The binder covers a largely hydrophobic surface of strands, loops and part of a helix on a type II toxin-antitoxin system PemK/MazF family toxin from Candidatus Saccharibacteria.

Target sequence: MEEANLSVEEKRFLEWMERKERIHNVGRLPAISEREVWWVAVGENVGVEINGKSGRLSRPVLVYKKLSKFGFLGIPLTTQEHTGSWYVSFEFQGKMSYAALAQIRVMSVSRLYGNAIGQISRADFKAICKGFDSLYHFDFPAPLE

Starting minibinder, 68 residues: MIREVSASRYEEILARFREAAAGGDVELDVAEVPDDDDEDVMVVVVNPTKRRGGEELRGLYIYRVRRD

Predicted starting complex, target first:
């Protein structure tokens, strides 16, 4: 009898590929603003990269920087407790949330669905900006900046 | 901090990042986002990561680049 390998977590890559194609083809263009939190179809990703959760392979994401109407820099949020400089904690809608600074990435607005969950306070956003600035160095050897 | 740069200046900047990445101690991620109003402009995010002595240094640079 074949031993099932289901004890090892399996990512839903094939399911995600179909959803990803639909997201691309539909091409939603919701209006976004910085400090908003949205449900974002993050999907299944590789290794230590953060994944979406539940049946929609989605996760709350903070709009950190609007790049254009097409894309933004998003910081994924988790309610799993984390400590250390790579996370900033804040209360959001009655729960402690943790901004995963290491998981910042460019995201298409087409991944957004529904409406904004809400907007974090300016104080919390400033704390996140401070945490980001302490971790991302701009003295990297780039020419003339 | 979004910096406006010419295409030639951006090519020079990117070449320096690529040279650093070719040395093996820098991983480079580049993402392009079209501009709202100008089809000839791309918003580019350059995200280098350098590992040195067990430390990890990350940068994130945003440029507005005119293509052509």
């Amino acid at each position: 009898m074949e031993e099932a390998n289901l004890s090892v977590e399996e990512k839903r890559f094939l399911e995600w590929m179909e959803r990803k194609e639909r997201i691309h083809n539909v091409g939603r263009l919701p209006a976004i603003s910085e400090r908003e939190v949205w449900w974002v179809a993050v999907g299944e990703n590789v290794g230590v990269e953060i994944n979406g959760k539940s049946g929609r392979l989605s996760r709350p994401v903070l709009v950190y920087k609007k790049l254009s109407k097409f894309g933004f820099l998003g910081i994924p949020l988790t309610t799993q407790e984390h400590t250390g400089s790579w996370y900033v904690s804040f209360e959001f809608q009655g729960k402690m949330s943790y901004a995963a600074l290491a998981q910042i990435r460019v995201m298409s607005v087409s991944r957004l669905y529904g409406n904004a969950i809400g907007q974090i306070s300016r104080a919390d956003f400033k704390a996140i900006c401070k945490g980001f600035d302490s971790l991302y160095h701009f003295d990297f050897p780039a020419p003339l900046e | 901090m979004i910096r406006e740069v010419s295409a030639s200046r951006y090519e020079e900047i990117l070449a320096r990042f690529r040279e650093a990445a070719a040395g093996g101690d820098v991983e480079l991620d580049v993402a392009e986002v079209p501009d709202d109003d100008d089809e000839d402009v791309m918003v580019v995010v350059v995200n280098p990561t350098k590992r040195r002595g067990g430390e990890e240094l990350r940068g994130l640079y945003i440029y507005r680049v005119r293509r052509d």

The structures and effects on binding described here are a model's presumably reasonable estimates, and none has been measured. Every substitution is in the binder, and each design is made from and compared with the working design, the best so far.

## Design 1: position 33

Changing valine 33 to glutamate replaces a strand residue that rests against the target's Leu67 and Phe70. This is predicted to weaken binding, and the starting design is kept. No reliable bound arrangement emerges, perhaps because a charge is costly to bury among hydrophobic side chains.

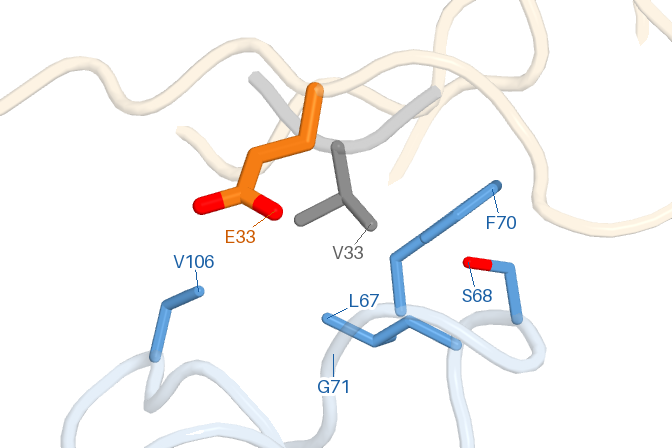
Valine 33 (gray) to glutamate (orange), overlaid on the earlier pose, with target residues including Leu67 and Phe70 in blue. Here and below, any dashes link polar atoms that lie close in one sampled model; the discussion ignores those that don't recur across predictions.

## Design 2: position 58

Arginine 58 to glutamine alters a fourth-strand residue that touches the target's Trp86, Ala102 and Tyr136, hydrogen bonds to the latter two, and pairs its backbone with His137. The variant is expected to be a weaker binder and is dropped. Its placement is uncertain, but glutamine may be too small and polar to cover this patch.

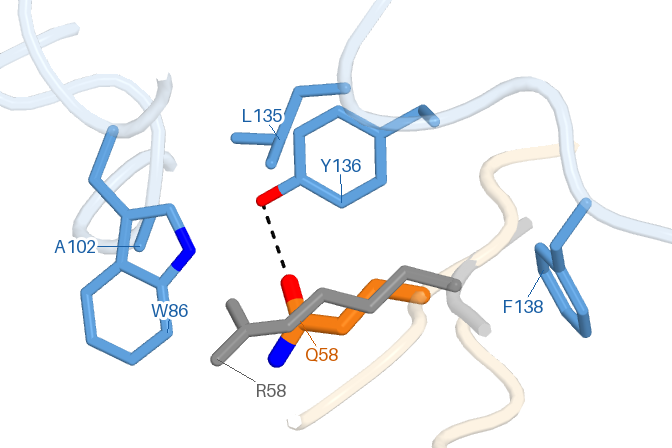
Arginine 58 to glutamine, beside target Trp86, Ala102 and Tyr136.

## Design 3: position 56

On the same strand, glutamate 56 to arginine reverses a charge that only grazes the target's Trp86. The substitution is predicted to be damaging, so glutamate stays. The model finds no dependable pose, and so slight a contact does not explain why.

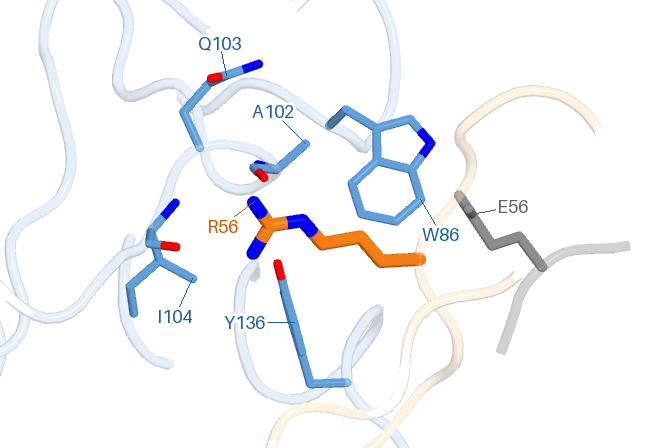
Glutamate 56 to arginine, overlaid on the earlier pose near target Trp86 and Ala102.

## Design 4: position 33

Valine 33 to leucine enlarges the hydrophobic side chain facing the target's Leu67 and Phe70. This design is predicted to bind worse and is set aside. It cannot be placed reliably, which suggests that the site needs valine's compact shape as well as its hydrophobicity.

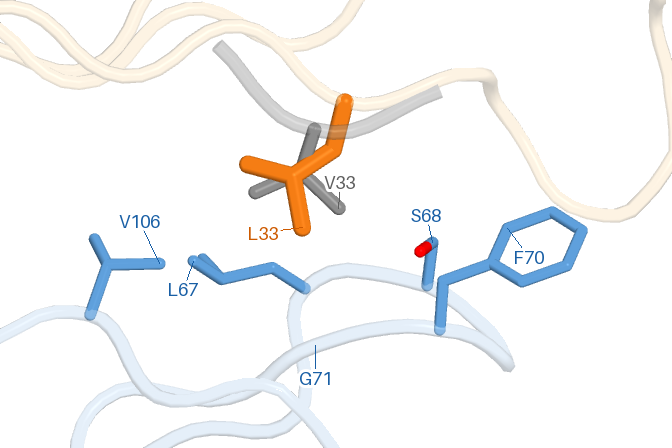
Valine 33 to leucine, beside target Leu67 and Phe70.

## Design 5: position 35

Aspartate 35 to leucine removes a loop charge that brushes the target's Ser68 and Phe70. The change is predicted to weaken binding and is not kept. The new contacts are unresolved; aspartate may support the loop's shape, as it often does in turns.

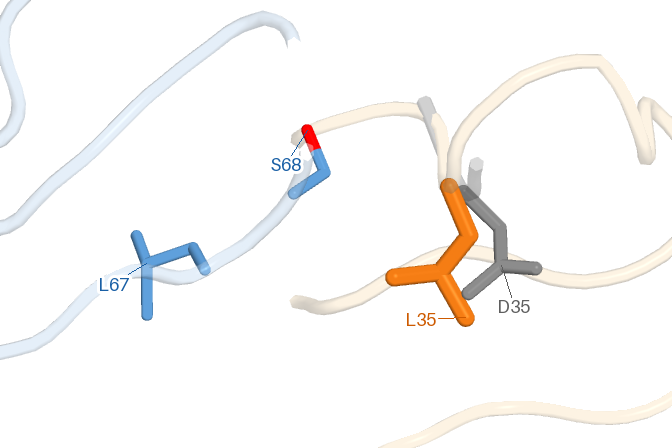
Aspartate 35 to leucine, near target Leu67 and Ser68.

## Design 6: position 43

Valine 43 to phenylalanine enlarges a third-strand residue lying against the target's Leu67. The result is expected to be a much stronger binder and becomes the working design. The ring still meets Leu67, probably covering it more fully. Elsewhere, binder Val45 leaves Leu67, and binder Asp37 gains a salt bridge to target Lys69.

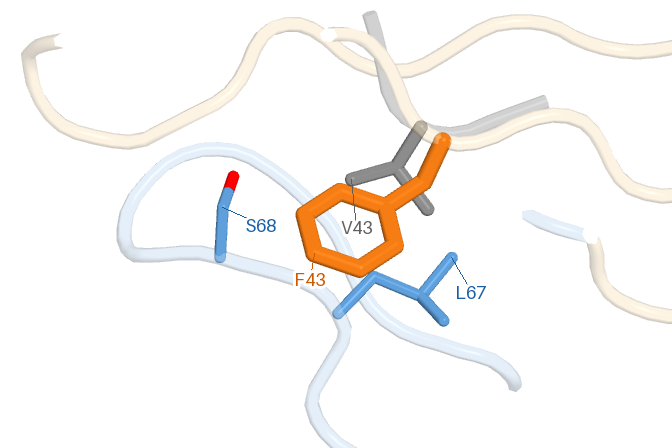
Valine 43 to phenylalanine, beside target Leu67 and Ser68.

## Design 7: positions 36 and 43

Aspartate 36 to alanine accompanies phenylalanine 43 to leucine. The loop aspartate touches target Ser68 and Lys69, hydrogen bonding to the latter's backbone, while the ring meets Leu67. The pair is predicted to be very damaging and is discarded. No trustworthy pose remains, and losing either the hydrogen bond or the ring could be responsible.

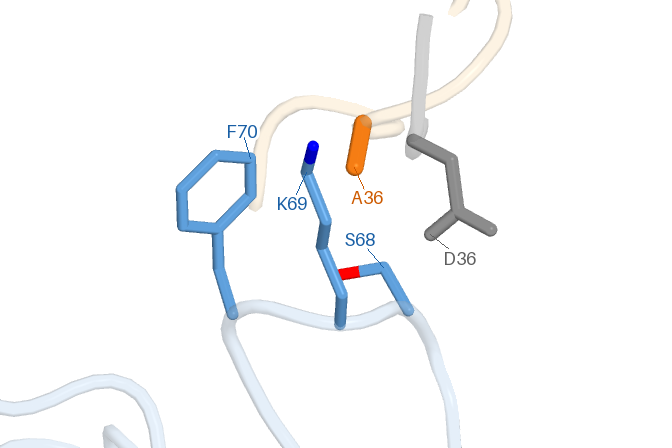
Aspartate 36 to alanine, beside target Ser68, Lys69 and Phe70.

## Design 8: position 32

Glutamate 32 to alanine shortens a second-strand residue with no consistent target contact. The variant is predicted to bind much worse, so glutamate is retained. The bound geometry is uncertain, and direct contacts offer no explanation.

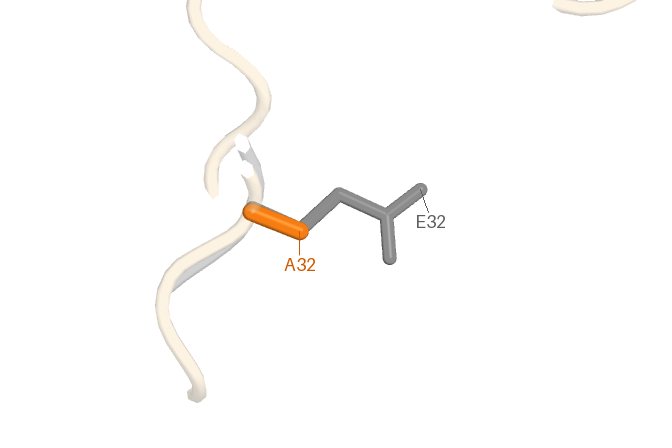
Glutamate 32 to alanine, with no target residue close enough to draw.

## Design 9: positions 10 and 48

Tyrosine 10 to phenylalanine changes a helix residue with no lasting target contact, while proline 48 to valine changes a third-strand residue touching target Phe140. Together they are predicted to strengthen binding, and both are carried forward.

Phe10 stays out of steady contact, and Val48 still meets Phe140, which gains binder Ala20 as a neighbor and loses Lys50. Binder Arg58 exchanges contact with target Leu135 for Trp86 and a hydrogen bond to Ala102's backbone. Valine may suit the strand better than proline, but neither substitution is tested alone.

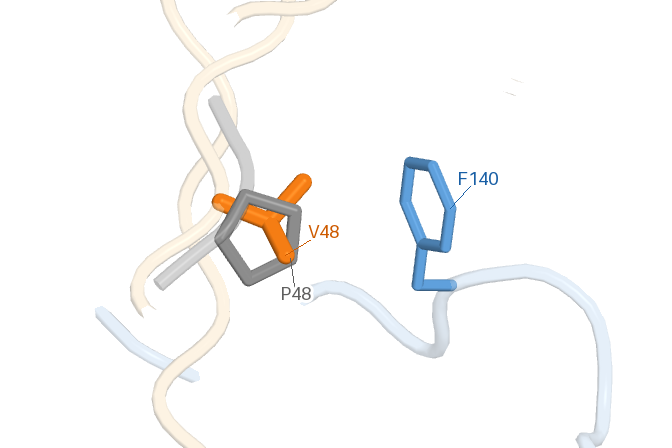
Proline 48 to valine, beside target Phe140.

## Design 10: position 43

Phenylalanine 43 to valine restores the original side chain against target Leu67. The reversal is predicted to weaken binding, and phenylalanine stays. Binder Val43 and Val45 both touch Leu67, but Val33 no longer does. The binder also loses its Asp37 salt bridge and the contact of Ile62 with target Leu73, suggesting that the ring helps seat the surrounding interface.

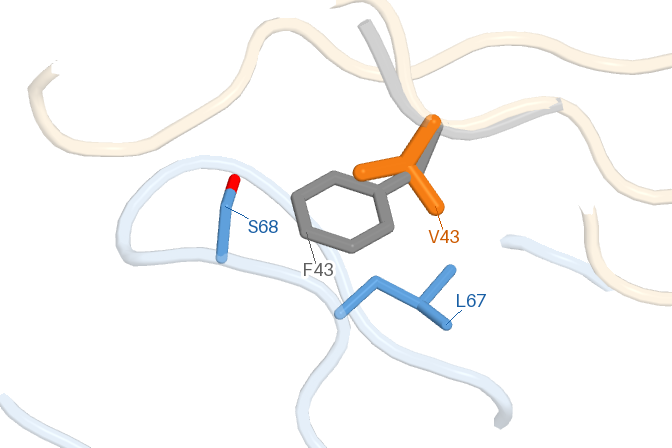
Phenylalanine 43 to valine, beside target Leu67 and Ser68.

## Design 11: position 58

Arginine 58 to phenylalanine replaces the side chain that touches target Trp86 and hydrogen bonds to Ala102 and Tyr136. This is predicted to be advantageous and joins the working design. Phe58 contacts all three plus Leu135 and keeps the backbone hydrogen bonds to target His137 and Phe138, while binder Val48 also reaches Phe138. Burying a ring in this aromatic patch apparently outweighs the lost side-chain hydrogen bonds.

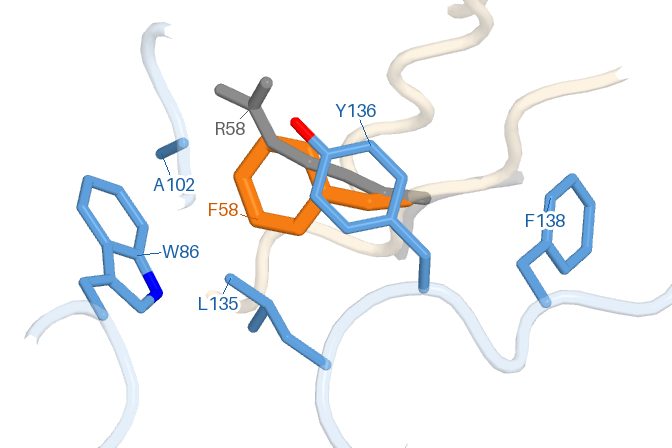
Arginine 58 to phenylalanine, among target Trp86, Ala102, Leu135 and Tyr136.

## Design 12: positions 17 and 57

Phenylalanine 17 to leucine alters a helix contact with target Phe140, and leucine 57 to proline a strand contact with target Phe138. The combination is expected to be a far weaker binder and is rejected. Leu17 still touches Phe140, but Pro57 moves onto target Trp86, Ala102, Leu135 and Tyr136, and binder Phe58 loses Ala102 and Leu135. Proline may shift the strand, although the two effects cannot be separated.

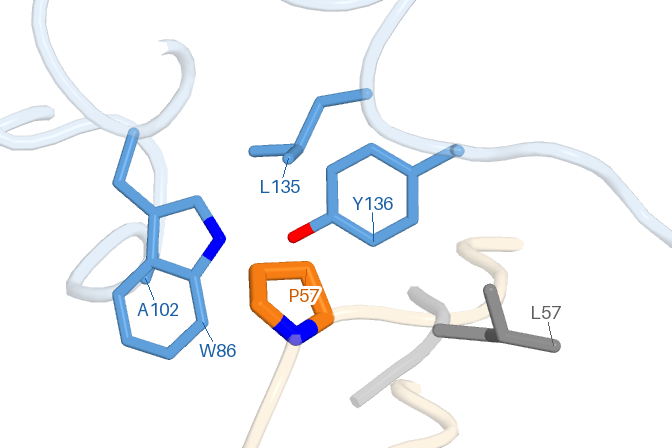
Leucine 57 to proline near target Trp86 and Tyr136, with the earlier binder overlaid on the new pose.

## Design 13: position 34

Proline 34 to asparagine replaces a second-strand residue that leans on target Phe70 and hydrogen bonds through its backbone to Ser68. It is predicted to weaken binding greatly, so proline remains. The variant has no convincing placement; proline's rigidity probably holds both contacts in position.

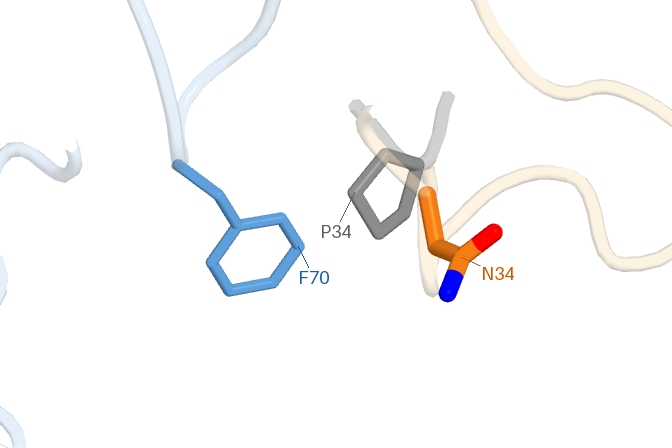
Proline 34 to asparagine, beside target Phe70.

## Design 14: positions 12 and 33

Glutamate 12 to leucine, at a helix site without steady target contact, is paired with valine 33 to leucine, where valine touches target Leu67, Phe70 and Gly71. This design is predicted to bind far worse and is dropped. Its pose is unresolved, as with Leu33 alone, though Leu12 may contribute.

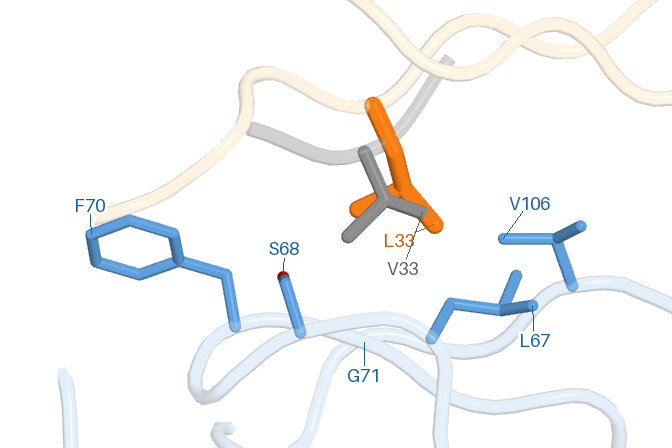
Valine 33 to leucine, near target Leu67, Phe70 and Gly71.

## Design 15: position 16

Arginine 16 to leucine changes a helix residue touching target Pro143. The substitution is predicted to be tolerated, with binding about the same, and the working design keeps arginine. Leu16 makes no steady contact, and binder Arg9 loses its hydrogen bond to target Leu144's backbone, so these interactions probably contribute little.

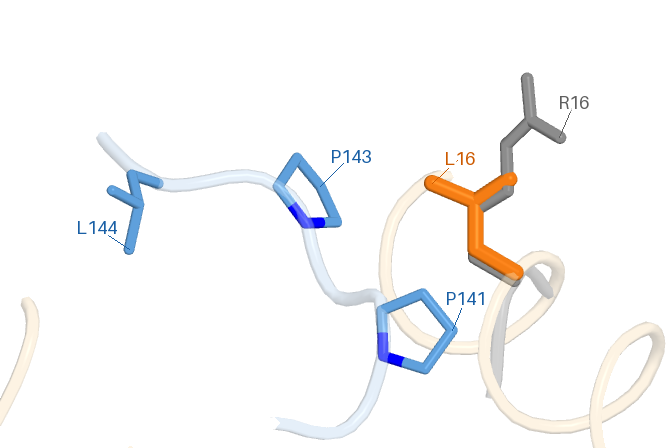
Arginine 16 to leucine, near target Pro143 and Leu144.

## Design 16: positions 17 and 43

Phenylalanine 17 to alanine and phenylalanine 43 to leucine remove the rings facing target Phe140 and Leu67, respectively. The pair is predicted to be highly damaging, and neither is kept. Binder Ala17 and Ile13 now touch target Leu144, Leu43 scarcely reaches Leu67, and Ile62 loses target Leu73. Poorer packing at either site could account for the loss.

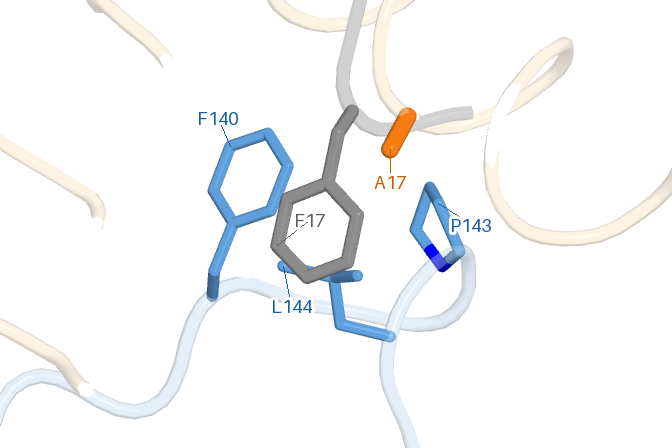
Phenylalanine 17 to alanine, near target Phe140 and Leu144.

## Design 17: positions 33 and 58

Valine 33 to glycine removes the side chain against target Leu67, Phe70 and Gly71, while phenylalanine 58 to isoleucine removes the ring against Trp86, Ala102, Leu135 and Tyr136. The variant is expected to be a much weaker binder and is discarded. No reliable complex emerges, plausibly because one or both patches are left underfilled.

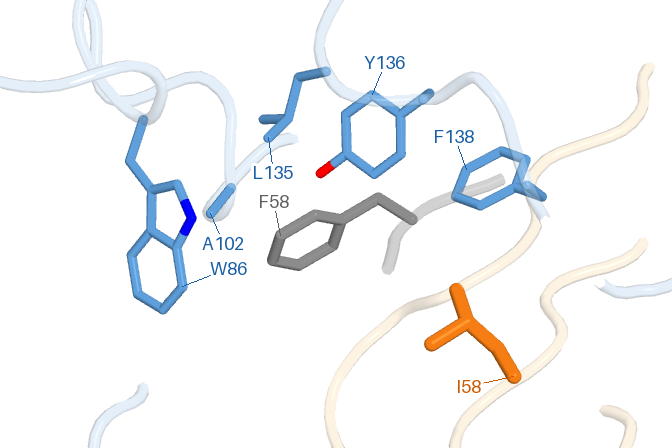
Phenylalanine 58 to isoleucine, near target Trp86, Leu135 and Tyr136.

## What the target favors

The best overall is design 11, which combines tyrosine 10 to phenylalanine, valine 43 to phenylalanine, proline 48 to valine and arginine 58 to phenylalanine. It is predicted to bind far better than the start, with a confidently modelled interface.

Final sequence: MIREVSASRFEEILARFREAAAGGDVELDVAEVPDDDDEDVMFVVVNVTKRRGGEELFGLYIYRVRRD

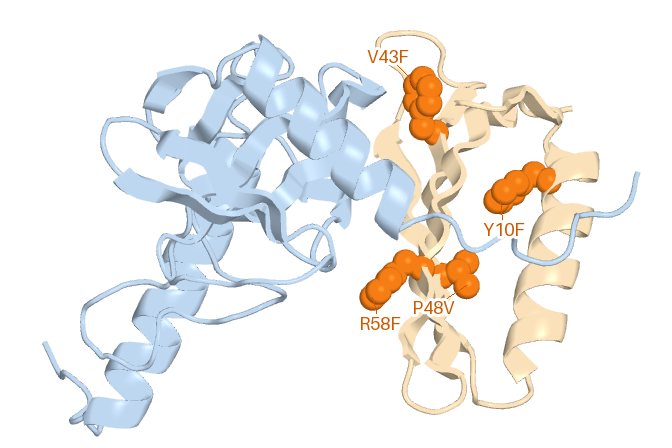
The final complex, with the target pale blue, the binder pale orange and the substituted side chains as orange spheres.

The predictions favor aromatic rings at two binder positions: 43, against target Leu67, and 58, against the patch around Trp86 and Tyr136, where the backbones also pair. The binder's Phe17, Ala20, Val26, Val48 and Tyr61 surround target Phe140, while its untested Leu60 and Ile62 cover target Leu73. Near target Phe70, the predictions favor compact Val33 and rigid Pro34, with Asp36 and Asp37 supplying polar contacts to target Lys69.

They argue against a charge or extra bulk at binder position 33, a smaller side chain at 43, glutamine at 58 and probably proline at 57. They also favor keeping the binder's Glu32, Asp35 and Glu56, showing that a residue with little target contact is not necessarily free to change.